Mutating a minibinder against a bacterial acyltransferase

The target was a bacterial acyltransferase.

Target sequence: MNLARTLTELPPSLRWRWYELLSRLIYRRAFKNYGAGSVIVAPLRLRGTERIVIGSRLAAYEGCWIEAEPGAHLTIGDRVYLGHRVHLHAVGNITVGNGVMMTDNVMVSSGSHEMDEAKSAVPGAPIVIGDDVFIGQNAMVLAGVTIGPGATVGAGAVVTRDVPAGATVAGVPARIVATAR

Starting binder sequence: MSVELYRIKRFAHELSDEEIEEYIDDVRRLAKESSSKDDTLKKFSKHIKKKSSYFYNDHFIRHFFDLAWKYVQSQ

Modelled complex:
Amino acid sequence: MNLARTLTELPPSLRWRWYELLSRLIYRRAFKNYGAGSVIVAPLRLRGTERIVIGSRLAAYEGCWIEAEPGAHLTIGDRVYLGHRVHLHAVGNITVGNGVMMTDNVMVSSGSHEMDEAKSAVPGAPIVIGDDVFIGQNAMVLAGVTIGPGATVGAGAVVTRDVPAGATVAGVPARIVATAR
Amino acid sequence: MSVELYRIKRFAHELSDEEIEEYIDDVRRLAKESSSKDDTLKKFSKHIKKKSSYFYNDHFIRHFFDLAWKYVQSQ
């Protein structure tokens, strides 16, 4: 047994336990709602937490960036999984259903590309992600998109249009590659 | 490849195909020995923690199990 390798390769179990405690003591009081059993581990940044609702048993892995701008609400349901470095940016409203899984580096942003005269991004149309949606690594979901329940978004996809319930989409821009059986 | 299996592979992308197949088989076996989804999860959690350091937290175990359960039930 190589002790140095063993110590170097240890999983971050203690970090997770610490953020479980921090969730109970601090985050539960900062967010508009923060359900039992939820944990956000070593986030990059949390902003606008008074406008963010989190259900029960959320797990958000290291590096997540979760924010809601003034005038917007971010609602996250129960049993949601957010992989490493997931970025949720509510400029217009974002709703994430129950049992949604977003893997590493997924970005969901309801901001418009149009700029007002002050050169600020303007809110885009809301994003709705239905229950039990799965979003693969490095996918991006743009403003105004509704993803129906049970849909699958392939890794690296850029979702610019609505996705029917149970459908699978992939590519840039994302296209339907399978429908519900 | 089914959508259920695709989701498992993308979720647990650090595991080899052989490991994923083995752990799915573990869920399948334990499901036959169990009275409910919750009972199966309890048994799987105890089993997999002894078997793999990859499953170091209960949140990952639960999410992997949910995907595998759906796949097993679809077969």

All structures and binding outcomes described here were predicted by computer, and none was measured in an experiment.

The first candidate, R10N in the binder's helix 1, came out ahead of the starting design in the prediction. Arginine had only rested against target F134. Asparagine kept that contact and added hydrogen bonds to target T103 and the backbone of Q137, suggesting that a short amide suited these polar partners. Nearby, binder V3 gained contact with target T152 and binder H13 hydrogen-bonded to target Q137, although binder H59 lost touch with target W16. This candidate became the baseline.

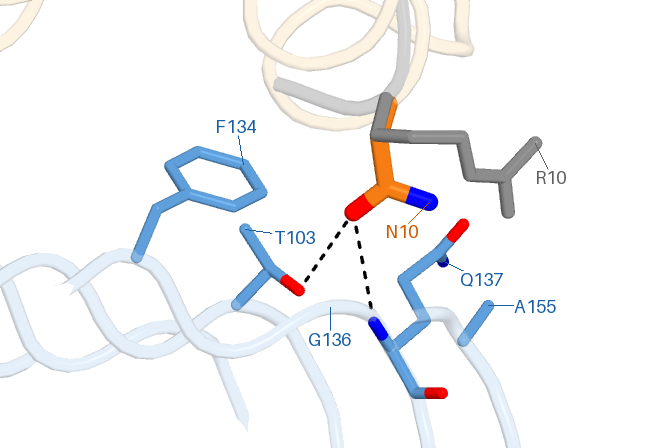
Binder mutation R10N, with the old side chain in gray, the new one in orange, and target T103, F134, G136, Q137 and A155 in blue. Each close-up shows one of several predicted models, with close polar atoms joined by dashes; the discussion ignores those that don't recur across predictions.

F60G, in the binder's helix 4, also came out ahead and was carried into the baseline. Phenylalanine had only grazed target Y61 and Y81, and glycine still brushed Y61. The ring may have been awkward to accommodate, but the contacts did not explain the gain.

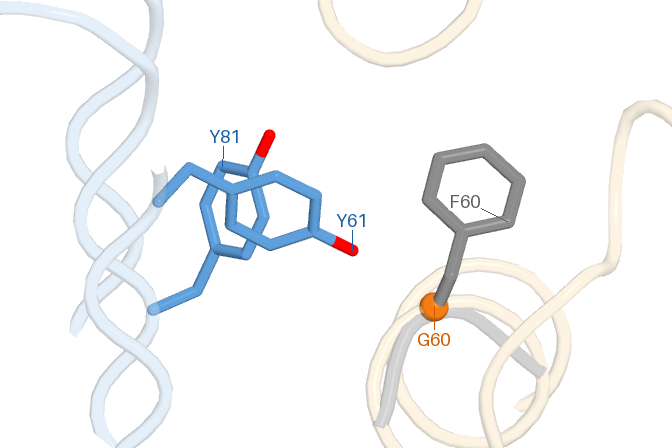
Binder mutation F60G beside target Y61 and Y81.

At the same position, G60K finished about level with the baseline. Lysine lay against target Y61, which glycine had hardly reached, while binder H59 lost contact with target V39. The changes may have offset each other, and glycine stayed.

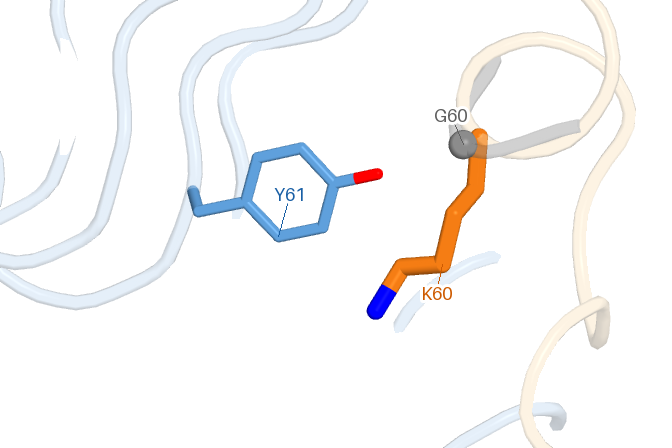
Binder mutation G60K beside target Y61.

The prediction scarcely moved for K70P in helix 4, and it was not kept. Lysine had made only glancing contact with target D132, and proline had no lasting partner. Proline often disrupts helices, but this peripheral site near the binder's end appeared to tolerate it.

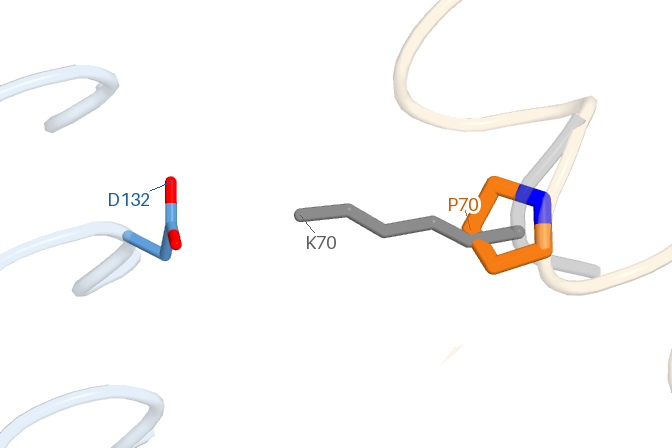
Binder mutation K70P with target D132.

Y56I, in the binder loop before helix 4, came out far behind in the prediction. Isoleucine touched target P11, P12 and W16 just as tyrosine had, so no lost partner explained the drop. A flat aromatic ring can stack against proline and tryptophan, and a branched side chain may have matched that surface less well.

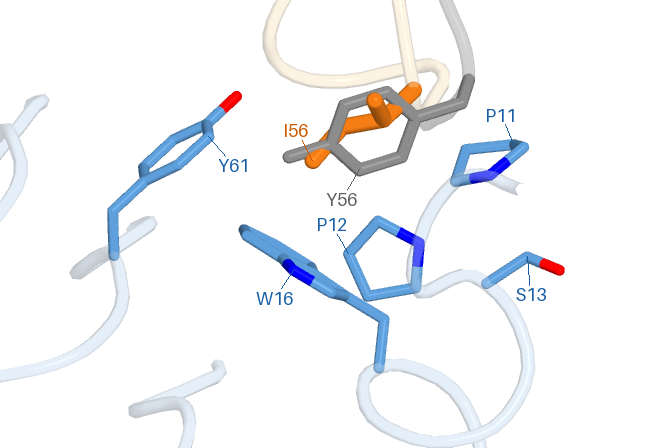
Binder mutation Y56I among target P11, P12, S13, W16 and Y61.

With N10F, the design fell behind the baseline. Phenylalanine pressed against target F134 and A155 but could not form asparagine's hydrogen bonds to target T103 and the Q137 backbone. Binder Y6 and H13 also lost packing against target G154 and Q137, respectively. Hydrogen bonding seemed to matter more here than hydrophobic bulk.

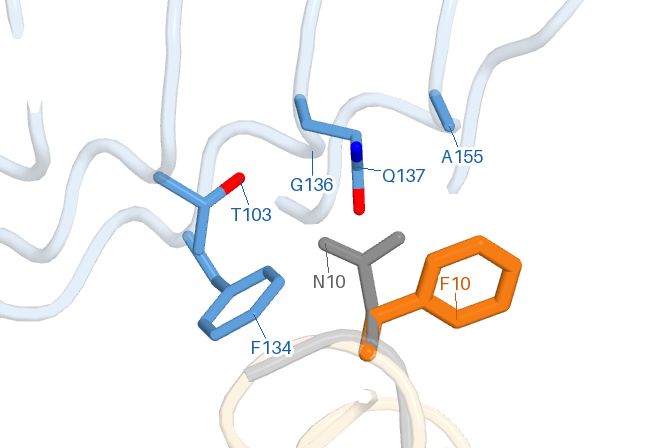
Binder mutation N10F among target T103, F134, G136, Q137 and A155.

S2Q, at the binder's N-terminal end, made no appreciable difference in the prediction. Neither serine nor glutamine engaged the target consistently, and the baseline was retained.

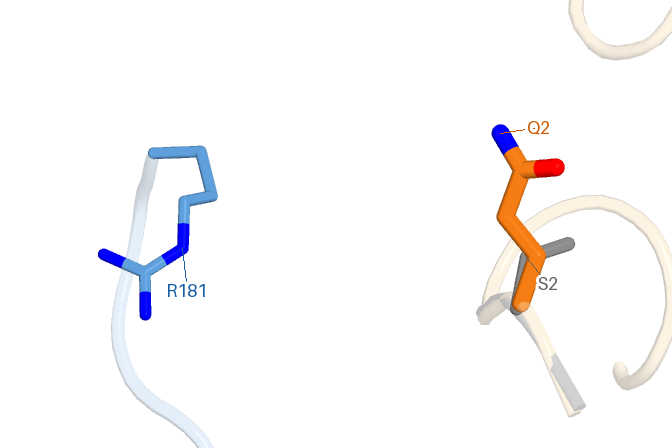
Binder mutation S2Q with target R181.

One residue along, V3N in helix 1 came out behind. Valine had packed against target T152, whereas asparagine hydrogen-bonded to target T152 and T168. A polar group must shed water to form such bonds, and these may not have repaid that cost and the lost nonpolar contact.

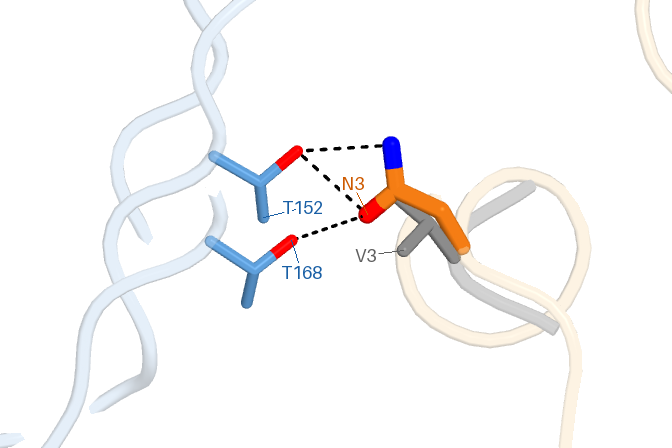
Binder mutation V3N beside target T152 and T168.

Y56V left the design far behind the baseline. Valine retained tyrosine's contacts with target P11, P12 and W16, but binder H59 lost its hydrogen bond to the target G37 backbone and its contact with target R57. The smaller side chain probably covered the patch less fully and may have shifted its neighbors.

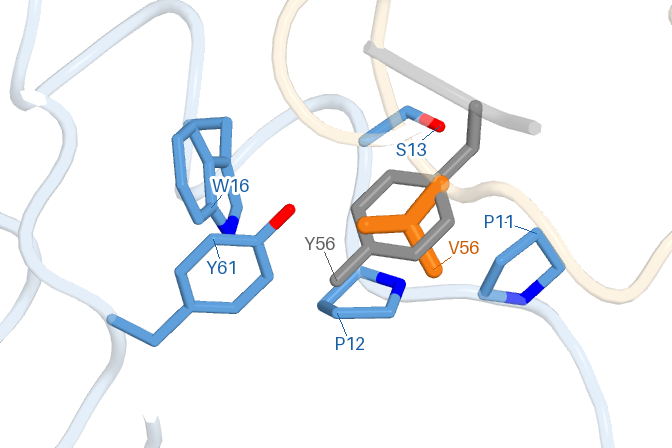
Binder mutation Y56V among target P11, P12, S13, W16 and Y61.

The G60P candidate came out behind in the prediction. Like glycine, proline only skimmed target Y61. However, binder N57 lost its hydrogen bond to that residue, and binder H59 lost its hold on target G37 and R57. Proline's constrained backbone may have distorted the beginning of helix 4.

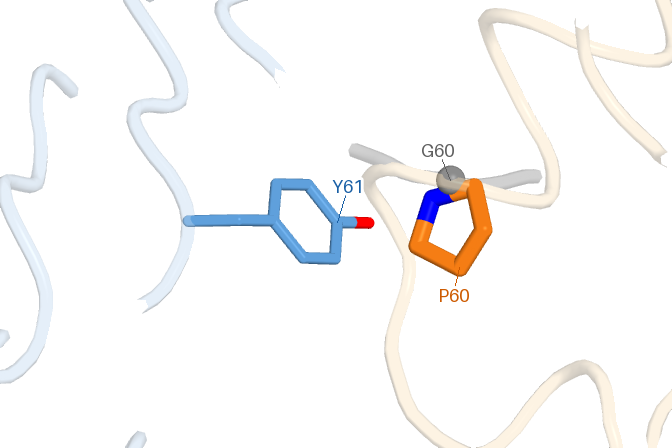
Binder mutation G60P beside target Y61.

G60R roughly tied with the baseline and was not adopted. Arginine replaced glycine's faint contact with packing and a hydrogen bond to target Y61, while binder H59 parted from target V39. As with lysine, engaging target Y61 more closely brought no net gain in predicted binding.

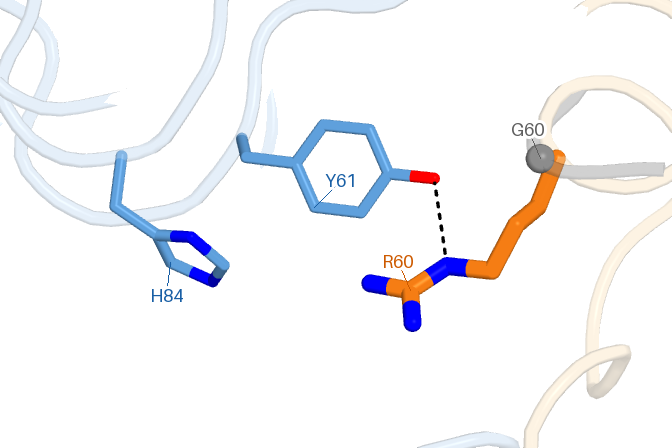
Binder mutation G60R with target Y61 and H84.

The prediction put Y56L far behind. Leucine reached target P11 and P12 but lost tyrosine's contact with W16, and binder H59 again gave up target G37 and R57. Together with isoleucine and valine, this suggested that hydrophobicity alone could not replace tyrosine, though it did not separate the roles of the ring and the hydroxyl.

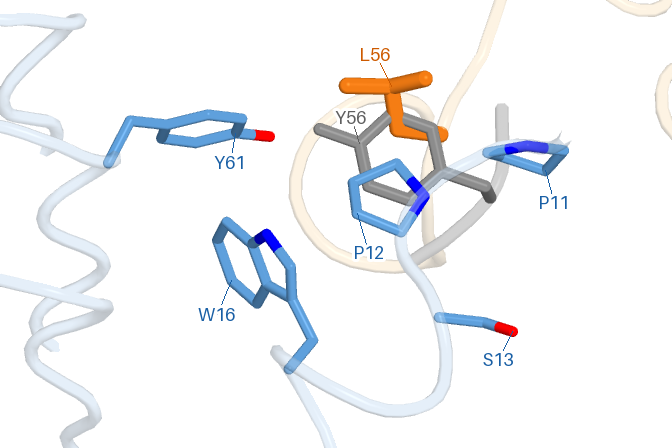
Binder mutation Y56L among target P11, P12, S13, W16 and Y61.

K70N came out about even, so lysine remained. Asparagine lost the marginal contact with target D132 and found no stable replacement. This agreed with the proline result in suggesting that binder position 70 contributed little.

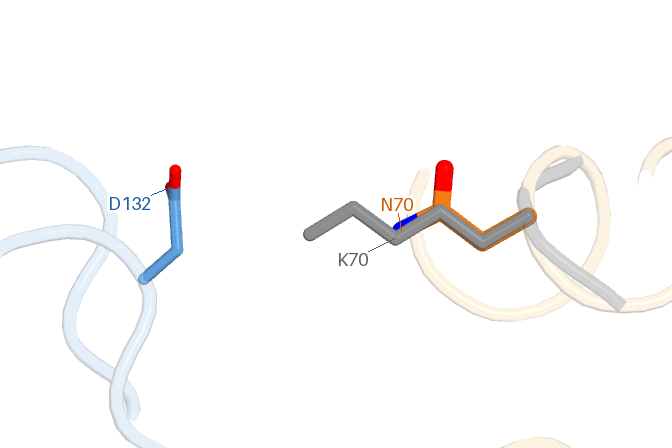
Binder mutation K70N with target D132.

R62Y, in helix 4, moved the design ahead in the prediction. The binder's arginine had sat near target R57, placing positive charges close together. Neutral tyrosine instead packed against target R79, and binder S53 gained contact with target P11. Relief of repulsion and the new packing could both have helped. The mutation joined R10N and F60G in the baseline.

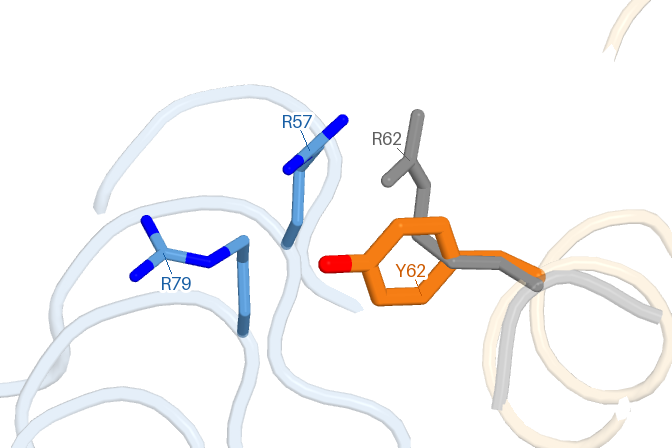
Binder mutation R62Y beside target R57 and R79.

E4K in helix 1 ended about level with this new baseline and was set aside. Neither glutamate nor lysine held a contact with the target, which probably explained why reversing the charge mattered so little.

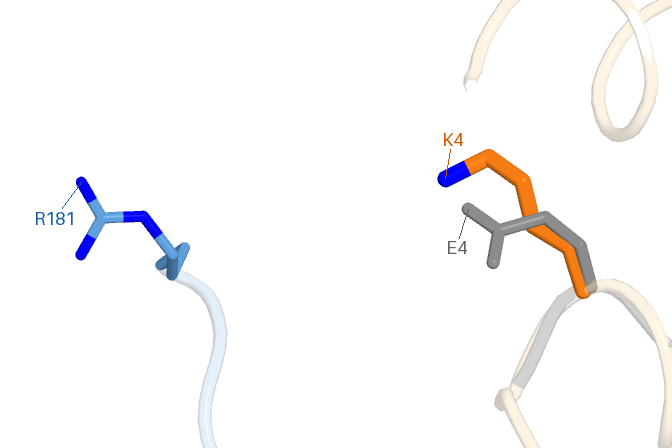
Binder mutation E4K with target R181.

The candidate carrying H63T in helix 4 came out far behind. Threonine still met target Y81 and M101, as histidine had, but binder Y62 lost contact with target R79 and binder S53 with target P11. Histidine's ring may have seated the helix in a way that the shorter, branched threonine could not.

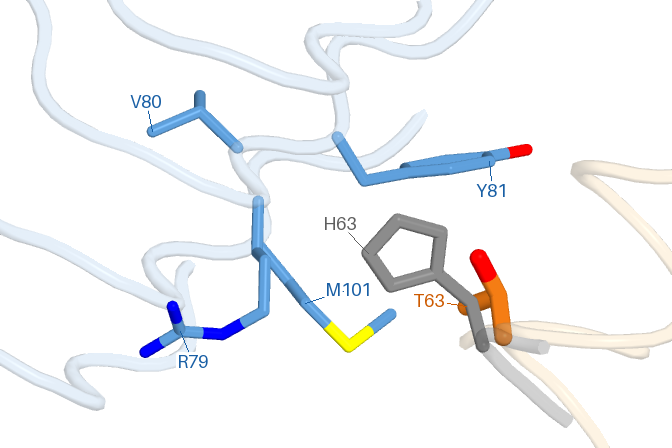
Binder mutation H63T among target R79, V80, Y81 and M101.

R7S in helix 1 came out behind in the prediction. Arginine had hydrogen-bonded to the target backbone at D132, G150 and A151 and to target T152, while lying against F134. Serine kept only the F134 contact, and binder Y6 lost its packing against target T152. Serine was presumably too short to reach those polar partners.

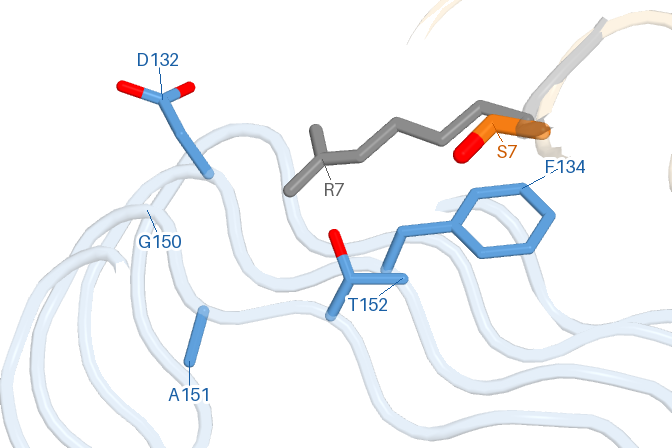
Binder mutation R7S among target D132, F134, G150, A151 and T152.

The best design overall combined R10N, F60G and R62Y. It came out far ahead of the starting design in the prediction, and its interface was modelled with confidence.

Final binder sequence: MSVELYRIKNFAHELSDEEIEEYIDDVRRLAKESSSKDDTLKKFSKHIKKKSSYFYNDHGIYHFFDLAWKYVQSQ

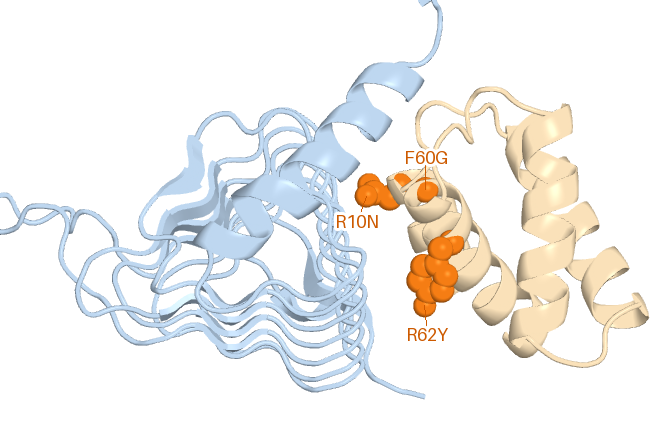
The whole final complex, with the target in pale blue, the binder in pale orange, and side chains that differ from the start as orange spheres.

On the binder's helix 1, the predictions favored a small nonpolar side chain at position 3 against target T152, a long hydrogen-bond donor such as arginine at 7 to reach the target backbone, and a short amide at 10 for target T103 and Q137. Binder Y6 and F11 supplied aromatic packing, though neither was varied.

In the binder's helix 4 and the loop before it, they favored tyrosine at 56 over target P11, P12 and W16, and histidine at 63 against target Y81 and M101. Replacing either caused the largest predicted losses. Position 62 did better with neutral tyrosine than with a positive charge near target R57. Glycine sufficed at 60, where flexible lysine and arginine did about as well, and positions 2, 4 and 70 were indifferent to the mutations tried.

The predictions argued against aliphatic side chains at binder position 56, shorter ones at 7 or 63, phenylalanine or arginine at 10, and proline or phenylalanine at 60. Added hydrogen bonds were not enough in themselves, since the same asparagine that was favored at position 10 was disfavored where it replaced valine's packing at position 3.